A protein surface that mixes nonpolar side chains with charges and exposed backbone poses a double problem: a binder must shield the greasy parts from water while supplying partners for any polar groups it buries. The site examined here, a helical stretch and its adjoining loop in a DUF2769 domain-containing protein from Methanosarcina, was of this kind. All structures and binding outcomes below were predicted by computation, and none came from an assay.

The target sequence was: MGRDSSTKEKGSVTHGNKNITSEKCTDFTVPYVGENISRCKCPECPVQADSPCAQDKIKSSREAMEYMPAGDIPYPEYIPGVYCAKGKSQCKDLNFDRQCICDSCDVWKEYGLKDADPNNHFCQHGRAT

The starting antibody Fv was: VH: QITLKESGPTLVKPTQTLTLTCTFSGFSLSKSFVLDSWIRQPPGKALEWLASIDLLDEKFNNPSLKSRLTVTKDTSKNQVVLTMTNMDPVDTATYYCARAGLHQSALQALEIWGQGTLVTVSS VL: DIQMTQSPSSLSTSVGDRVTITCRASQDISDELAWYQQKPGKAPKLLIYAADNLASGVASRFSGSGSGTDFTFTISSLQPEDVATYFCQQSDIKSRTFGQGTKLEIK

Modelled complex:
Amino acid sequence: MGRDSSTKEKGSVTHGNKNITSEKCTDFTVPYVGENISRCKCPECPVQADSPCAQDKIKSSREAMEYMPAGDIPYPEYIPGVYCAKGKSQCKDLNFDRQCICDSCDVWKEYGLKDADPNNHFCQHGRAT
Amino acid sequence: QITLKESGPTLVKPTQTLTLTCTFSGFSLSKSFVLDSWIRQPPGKALEWLASIDLLDEKFNNPSLKSRLTVTKDTSKNQVVLTMTNMDPVDTATYYCARAGLHQSALQALEIWGQGTLVTVSS
Amino acid sequence: DIQMTQSPSSLSTSVGDRVTITCRASQDISDELAWYQQKPGKAPKLLIYAADNLASGVASRFSGSGSGTDFTFTISSLQPEDVATYFCQQSDIKSRTFGQGTKLEIK
Repeated sequence: MGRDSSTKEKGSVTHGNKNITSEKCTDFTVPYVGENISRCKCPECPVQADSPCAQDKIKSSREAMEYMPAGDIPYPEYIPGVYCAKGKSQCKDLNFDRQCICDSCDVWKEYGLKDADPNNHFCQHGRAT
Repeated sequence: QITLKESGPTLVKPTQTLTLTCTFSGFSLSKSFVLDSWIRQPPGKALEWLASIDLLDEKFNNPSLKSRLTVTKDTSKNQVVLTMTNMDPVDTATYYCARAGLHQSALQALEIWGQGTLVTVSS
Repeated sequence: DIQMTQSPSSLSTSVGDRVTITCRASQDISDELAWYQQKPGKAPKLLIYAADNLASGVASRFSGSGSGTDFTFTISSLQPEDVATYFCQQSDIKSRTFGQGTKLEIK
């Protein structure tokens, strides 16, 4: 069987943190879409800096994203980021003791992930919920 | 406008090694989420997938031919290369290179094909 | 190792007729199946991807359906330019097995 096709699902609903007034029970789902891929700070994250696996993906995907057709989405296996949307990294050599930089990420801020579970290190712990 | 062109020998003797090159135009191998594949077709017969290589240099081979096939990329020349060892007259076929996207709108289908090159294996 | 069994192997029908070709996978391949048209002396052309999606520029008389192991390709009203050989293919990154083809002719 080929790759997991979870990235082909439709109808993911994400509510940005438009009502920033201590609102409870916020849906923290981050959509896997081109805007969030482009804004993601994970490629610059120290957690991935010394991982040959992650660095190879960063190098290979960097230019490919410039030529991605508008509105199209690469398979998540090839993107070294947006773990808050897609789940744990497939790379086994990340250094989770390094500084996570989610608090400087516009995706993390927009979707209110400060209050999510997990609220950082999504590459280690899985997508936000 | 993206095109693929196969090049290499059109006549090969039995036991020799075939090397075919697929050259990409209008597109950079290092700048795309794509899977590049080699397919062959004996005259009048079905298409047979041979091998593929993705942007991470992961390689996928037809199990029945795995020991005979090597696929590599040379991104500096914008080329994908197939090597097939121990050629036999039954390997006479038109050889195609083709490309599939590794993104949701492409769904891994072979969207773009080269024109093909006939390789005859004969003494 | 996935095997793709295509039926029928050849078919002769009249212009305007509905054409149906089937493809069976030896195990569940979800919707990861493509259909190609090949005219003599030409490279194959993609018609249908992911079982039921028309490729760009493909006429609406072509359609596909199915999921799992059983897939169907349909031409709703056969045109003279549709004379070709048609192939199904498992469109998976790890395996790209083709069916044996269906040769379509006009009576």

Numbering runs sequentially along each chain; binder residues carry the prefix VH or VL, and unprefixed residues belong to the target. In the starting model, CDR-H1 and CDR-H2 lay against the helix and Tyr78, while CDR-H3 followed the loop from Asp72 to Tyr75. Each trial was made on, and compared with, the best design so far, called the template.

Trial 1 combined VH F33V and VH S105R. VH Phe33, in CDR-H1, had rested among Ser61, Ala64, Met65, Met68, Pro74, Tyr78 and Ile79, while VH Ser105, in CDR-H3, had hydrogen-bonded to Asp72 through both backbone and side chain. Relative to the template, the variant probably bound far worse. No reliable pose emerged. Valine may have underfilled the largely nonpolar patch, or arginine may have crowded Asp72, but the two effects could not be separated.

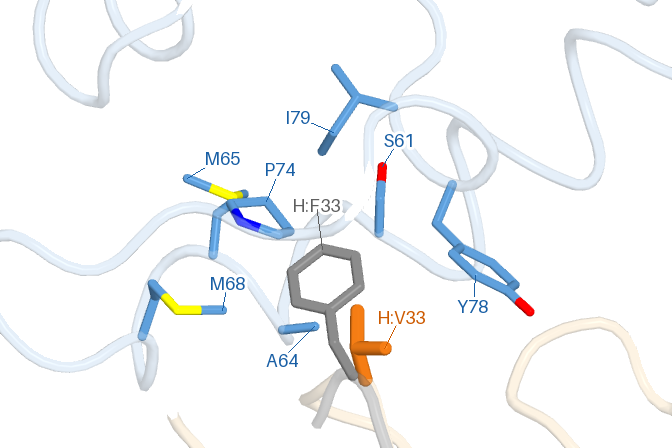
VH F33V is laid onto the template's pose near Met65, Met68, Pro74 and Tyr78, with the old side chain gray, the new one orange and target residues blue. Only one of the repeated predictions is pictured each time, with dashes for its possible hydrogen bonds; some don't hold up in repeat predictions, and the text doesn't count them.

Trial 2 made VL D92L in CDR-L3, where the aspartate had only grazed Arg3. Under this edit, predicted affinity fell sharply, and the binder could not be placed with confidence. So slight a contact did not explain the loss, although the charge may have mattered at a distance or helped to shape the binder's loop.

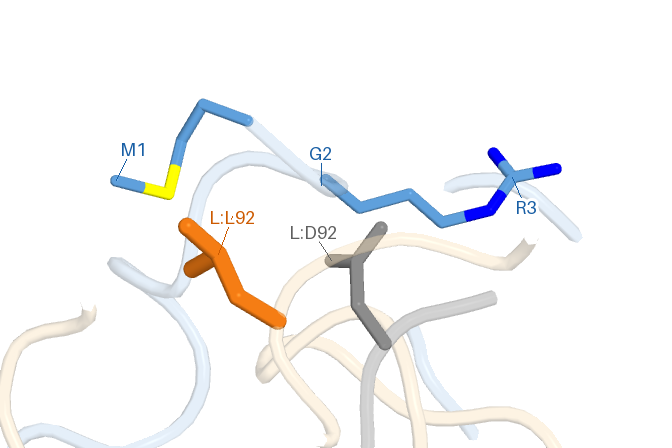
VL D92L is laid onto the template's pose beside Met1, Gly2 and Arg3.

Trial 3 introduced VH F33R, replacing the ring that lay between the target's helix and loop. This left the Fv a much weaker binder in the prediction, with no dependable pose. Arginine is long enough to reach the patch, but burying its charge among methionines and a proline would likely have been costly.

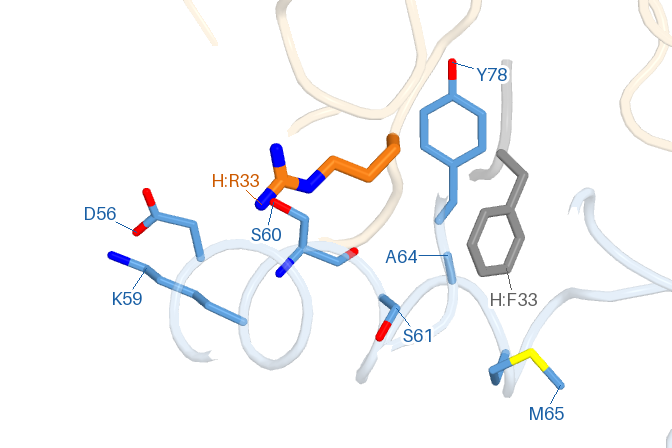
VH F33R is overlaid on the template's pose near Ser60, Ser61, Ala64, Met65 and Tyr78.

Trial 4, VH L55V, shortened a CDR-H2 side chain that had leaned on Ser60. Compared with the template, the variant was predicted to bind far worse, and its placement was uncertain. Valine branches closer to the backbone than leucine, so it may have fallen short of the target or strained the CDR.

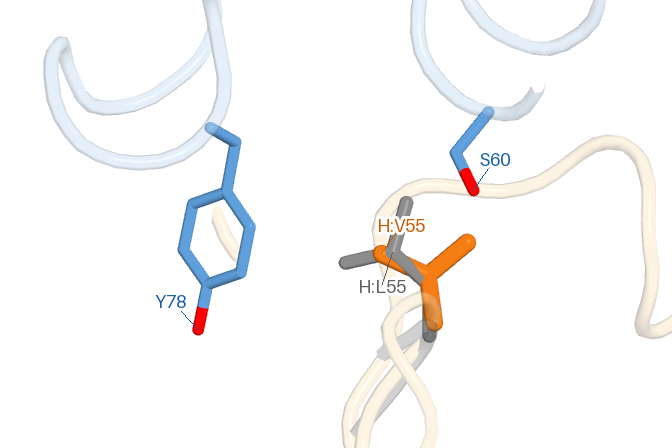
VH L55V is shown with Ser60 and Tyr78.

Trial 5 made VH H103T in CDR-H3, where histidine had touched Met68 and Asp72 and hydrogen-bonded to the latter. Computed affinity moved upward, and the variant became the template. Threonine kept a hydrogen bond to Asp72 and exchanged the Met68 contact for packing against Ile73 and Pro74. Its compact side chain seemed to fit the target loop more closely while still satisfying the carboxylate.

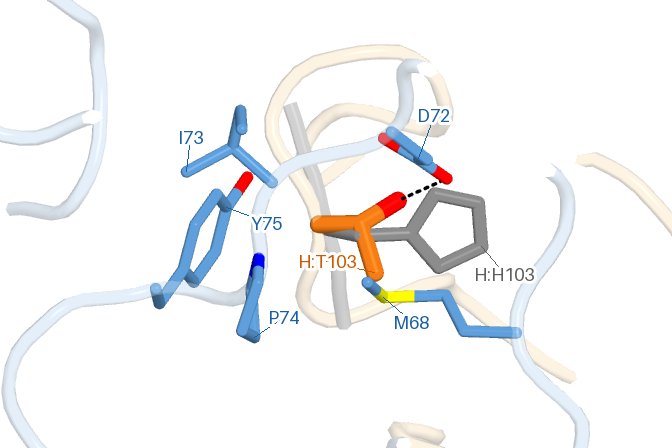
VH H103T is shown with Met68, Asp72, Ile73 and Pro74.

Trial 6 paired VH F33D with VH S105D, replacing the ring on the nonpolar patch and the serine bonded to Asp72. The pair left a much weaker predicted binder, for which no convincing complex was obtained. Either edit could have been responsible, since one carboxylate faced hydrophobic surroundings and the other a like charge.

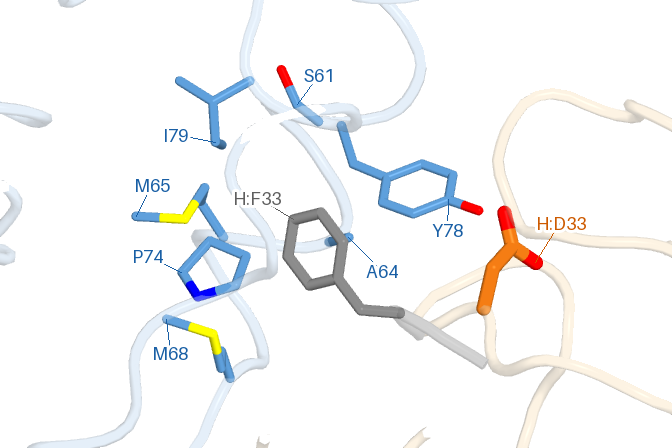
VH F33D is laid onto the template's pose among Ala64, Met65, Met68, Pro74 and Tyr78.

Trial 7 introduced VH L56F in CDR-H2, where leucine had lain against Lys57 and Tyr78. Relative to the template, this variant was expected to bind better, and it was carried forward. Phenylalanine retained both contacts and also reached Ser60, while VH Gln104 gained a backbone hydrogen bond to Asp72. The broader ring plausibly covered more of the surface between the helix and Tyr78.

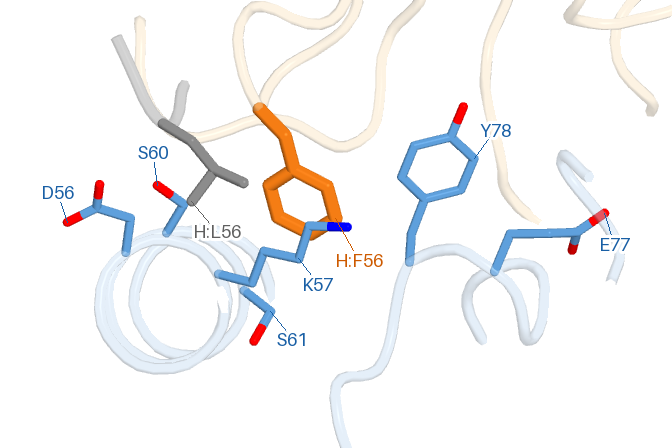
VH L56F is shown with Lys57, Ser60 and Tyr78.

Trial 8 made VH D54T, removing a CDR-H2 aspartate that had both touched Tyr78 and hydrogen-bonded to it. Modelled affinity dropped steeply, and no trustworthy pose remained. A carboxylate is a good acceptor for a tyrosine hydroxyl, and the neutral, branched threonine probably could not reproduce that interaction.

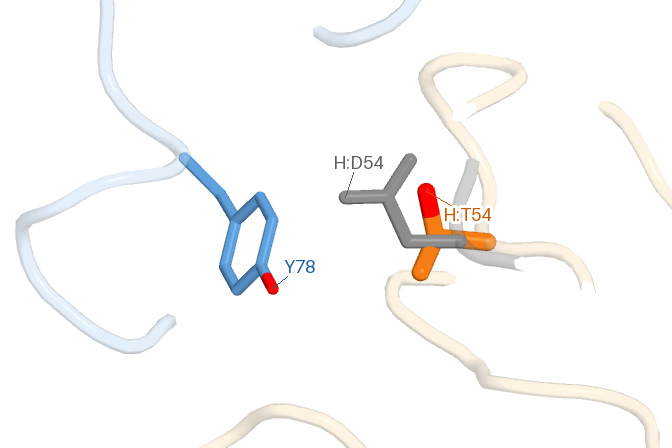
VH D54T is shown beside Tyr78.

Trial 9 tested VH L102Y in CDR-H3, where leucine had packed against Tyr78 and formed a backbone-to-backbone hydrogen bond with Tyr75. The edit left the Fv a far weaker binder by prediction. Tyrosine kept these interactions and added packing against Tyr75, but the pose shifted. VH Leu55 now met Ser60 and VH Thr103 met Met68, whereas VH Asp54 lost its hydrogen bond to Tyr78. The larger ring apparently displaced the binder at a cost that the added contacts did not repay.

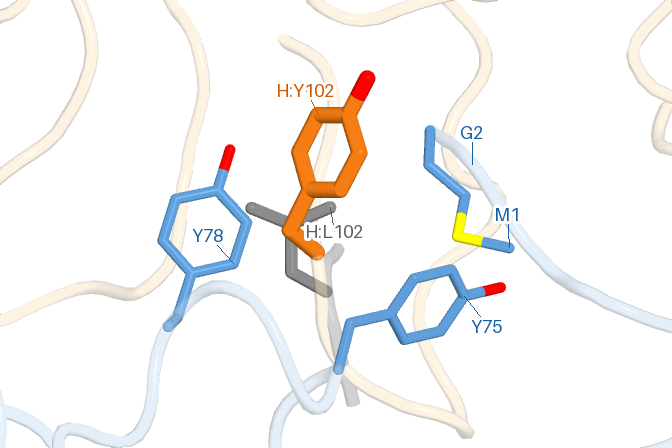
VH L102Y is shown with Met1, Gly2, Tyr75 and Tyr78.

Trial 10 shortened two CDR-H3 side chains through VH Q108N and VH E111D. The glutamine had rested on Tyr75, and the glutamate had made no persistent contact with the target. The variant was predicted to bind better than the template, and both edits were retained. VH Asn108 still packed against Tyr75 and added a backbone hydrogen bond to it, VH Asp111 likewise lacked a steady contact, and VL Ile93 switched from Tyr78 to Tyr75. Closer engagement of Tyr75 was a plausible cause, although neither edit was tested alone.

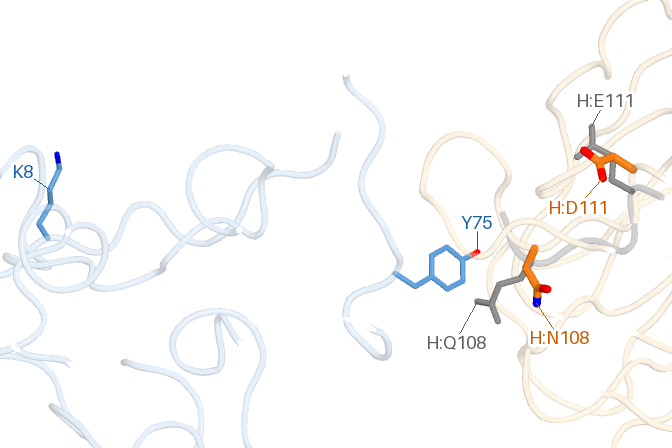
VH Q108N and VH E111D are shown with Lys8 and Tyr75.

Trial 11, VH T103H, restored histidine where threonine had been hydrogen-bonded to Asp72 and packed against it and Pro74. Under this edit, predicted affinity moved far downward. Histidine also bonded to Asp72 but touched Met68 instead of Pro74, and VL Ile93 regained contact with Tyr78. As in trial 5, both residues made the hydrogen bond, suggesting that the difference lay in their fit against the loop.

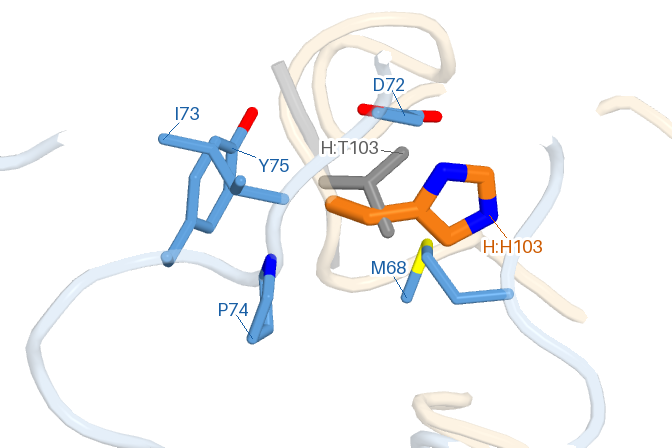
VH T103H is shown with Met68, Asp72 and Pro74.

Trial 12 made VH K31F in CDR-H1, where the template's lysine had lain along Tyr67 and hydrogen-bonded to it. The edit left an about equally good predicted binder and was not adopted. Phenylalanine packed against Glu63 and Tyr67, so wider contact may have offset the lost hydrogen bond.

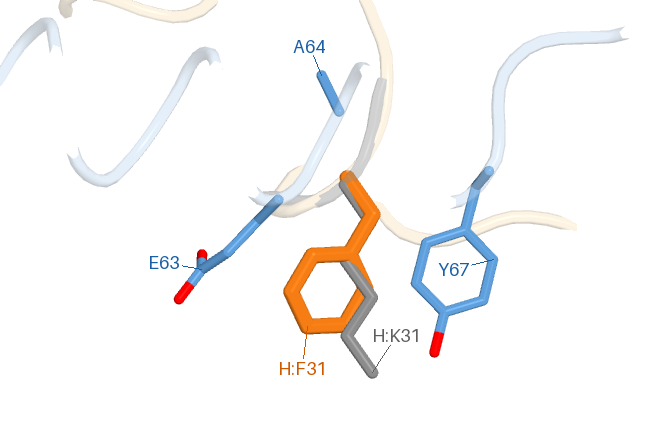
VH K31F is shown near Glu63, Ala64 and Tyr67, with the template laid onto the variant's pose.

Trial 13 combined VH T103Y with VL I93V in CDR-L3. The threonine had engaged Asp72 and Pro74, and the isoleucine had touched Tyr75. Relative to the template, the pair was computed to bind far worse. VH Tyr103 met Met68 and Asp72 without a hydrogen bond, and VL Val93 only brushed Tyr78. Elsewhere, VH Leu107 gained contact with Tyr75, and VH Lys31 lost its bond to Tyr67. Like histidine, tyrosine missed Pro74, which was consistent with a preference for a small residue, but the shorter VL side chain may also have contributed.

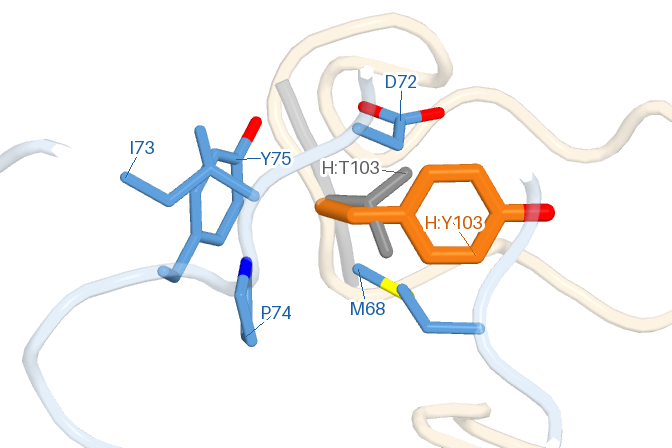
VH T103Y is shown with Met68, Asp72, Pro74 and Tyr75.

Trial 14 introduced VH S105N at the serine whose backbone and hydroxyl had both bonded to Asp72. Predicted affinity hardly moved, and the template was kept. Asparagine preserved the backbone hydrogen bond and replaced the side-chain bond with packing against Asp72, which suggested that the hydroxyl itself was dispensable.

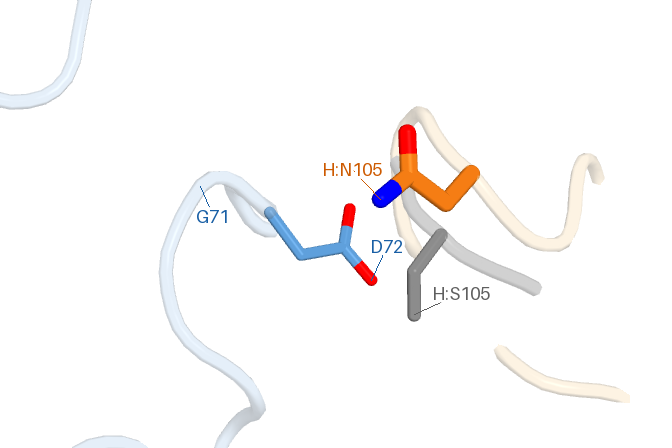
VH S105N is shown with Gly71 and Asp72.

The best design overall was that of trial 10, which carried VH L56F, VH H103T, VH Q108N and VH E111D and was predicted to bind far better than the starting Fv. Its sequence was: VH: QITLKESGPTLVKPTQTLTLTCTFSGFSLSKSFVLDSWIRQPPGKALEWLASIDLFDEKFNNPSLKSRLTVTKDTSKNQVVLTMTNMDPVDTATYYCARAGLTQSALNALDIWGQGTLVTVSS VL: DIQMTQSPSSLSTSVGDRVTITCRASQDISDELAWYQQKPGKAPKLLIYAADNLASGVASRFSGSGSGTDFTFTISSLQPEDVATYFCQQSDIKSRTFGQGTKLEIK

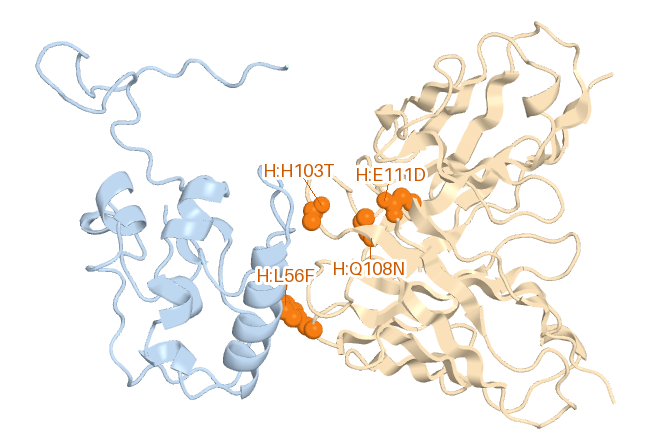
The final complex is shown with the target pale blue, the binder pale orange and the side chains that differ from the start as orange spheres.

Taken together, the predictions favored aromatic coverage of the helix and compact polar residues along the target loop. Phenylalanine was preferred at VH position 33, against the patch around Met65, Met68 and Pro74, and at VH position 56, between Lys57, Ser60 and Tyr78. Tyr78 was best served by a hydrogen bond from VH Asp54, with VH Leu55 and VH Leu102 packed beside it. Along the loop, the favored design paired the backbones of VH Leu102 and VH Gln104 with Tyr75 and Ile73, and offered Asp72 the small donors VH Thr103 and VH Ser105. Tyr75 was met by VL Ile93 and VH Asn108, the latter favored in combination with VH Asp111.

There was latitude for phenylalanine at VH position 31 and asparagine at VH position 105. The predictions disfavored every variant lacking VH Phe33, as well as rings at VH positions 102 and 103, threonine or valine in place of VH Asp54 or VH Leu55 respectively, and leucine in place of VL Asp92.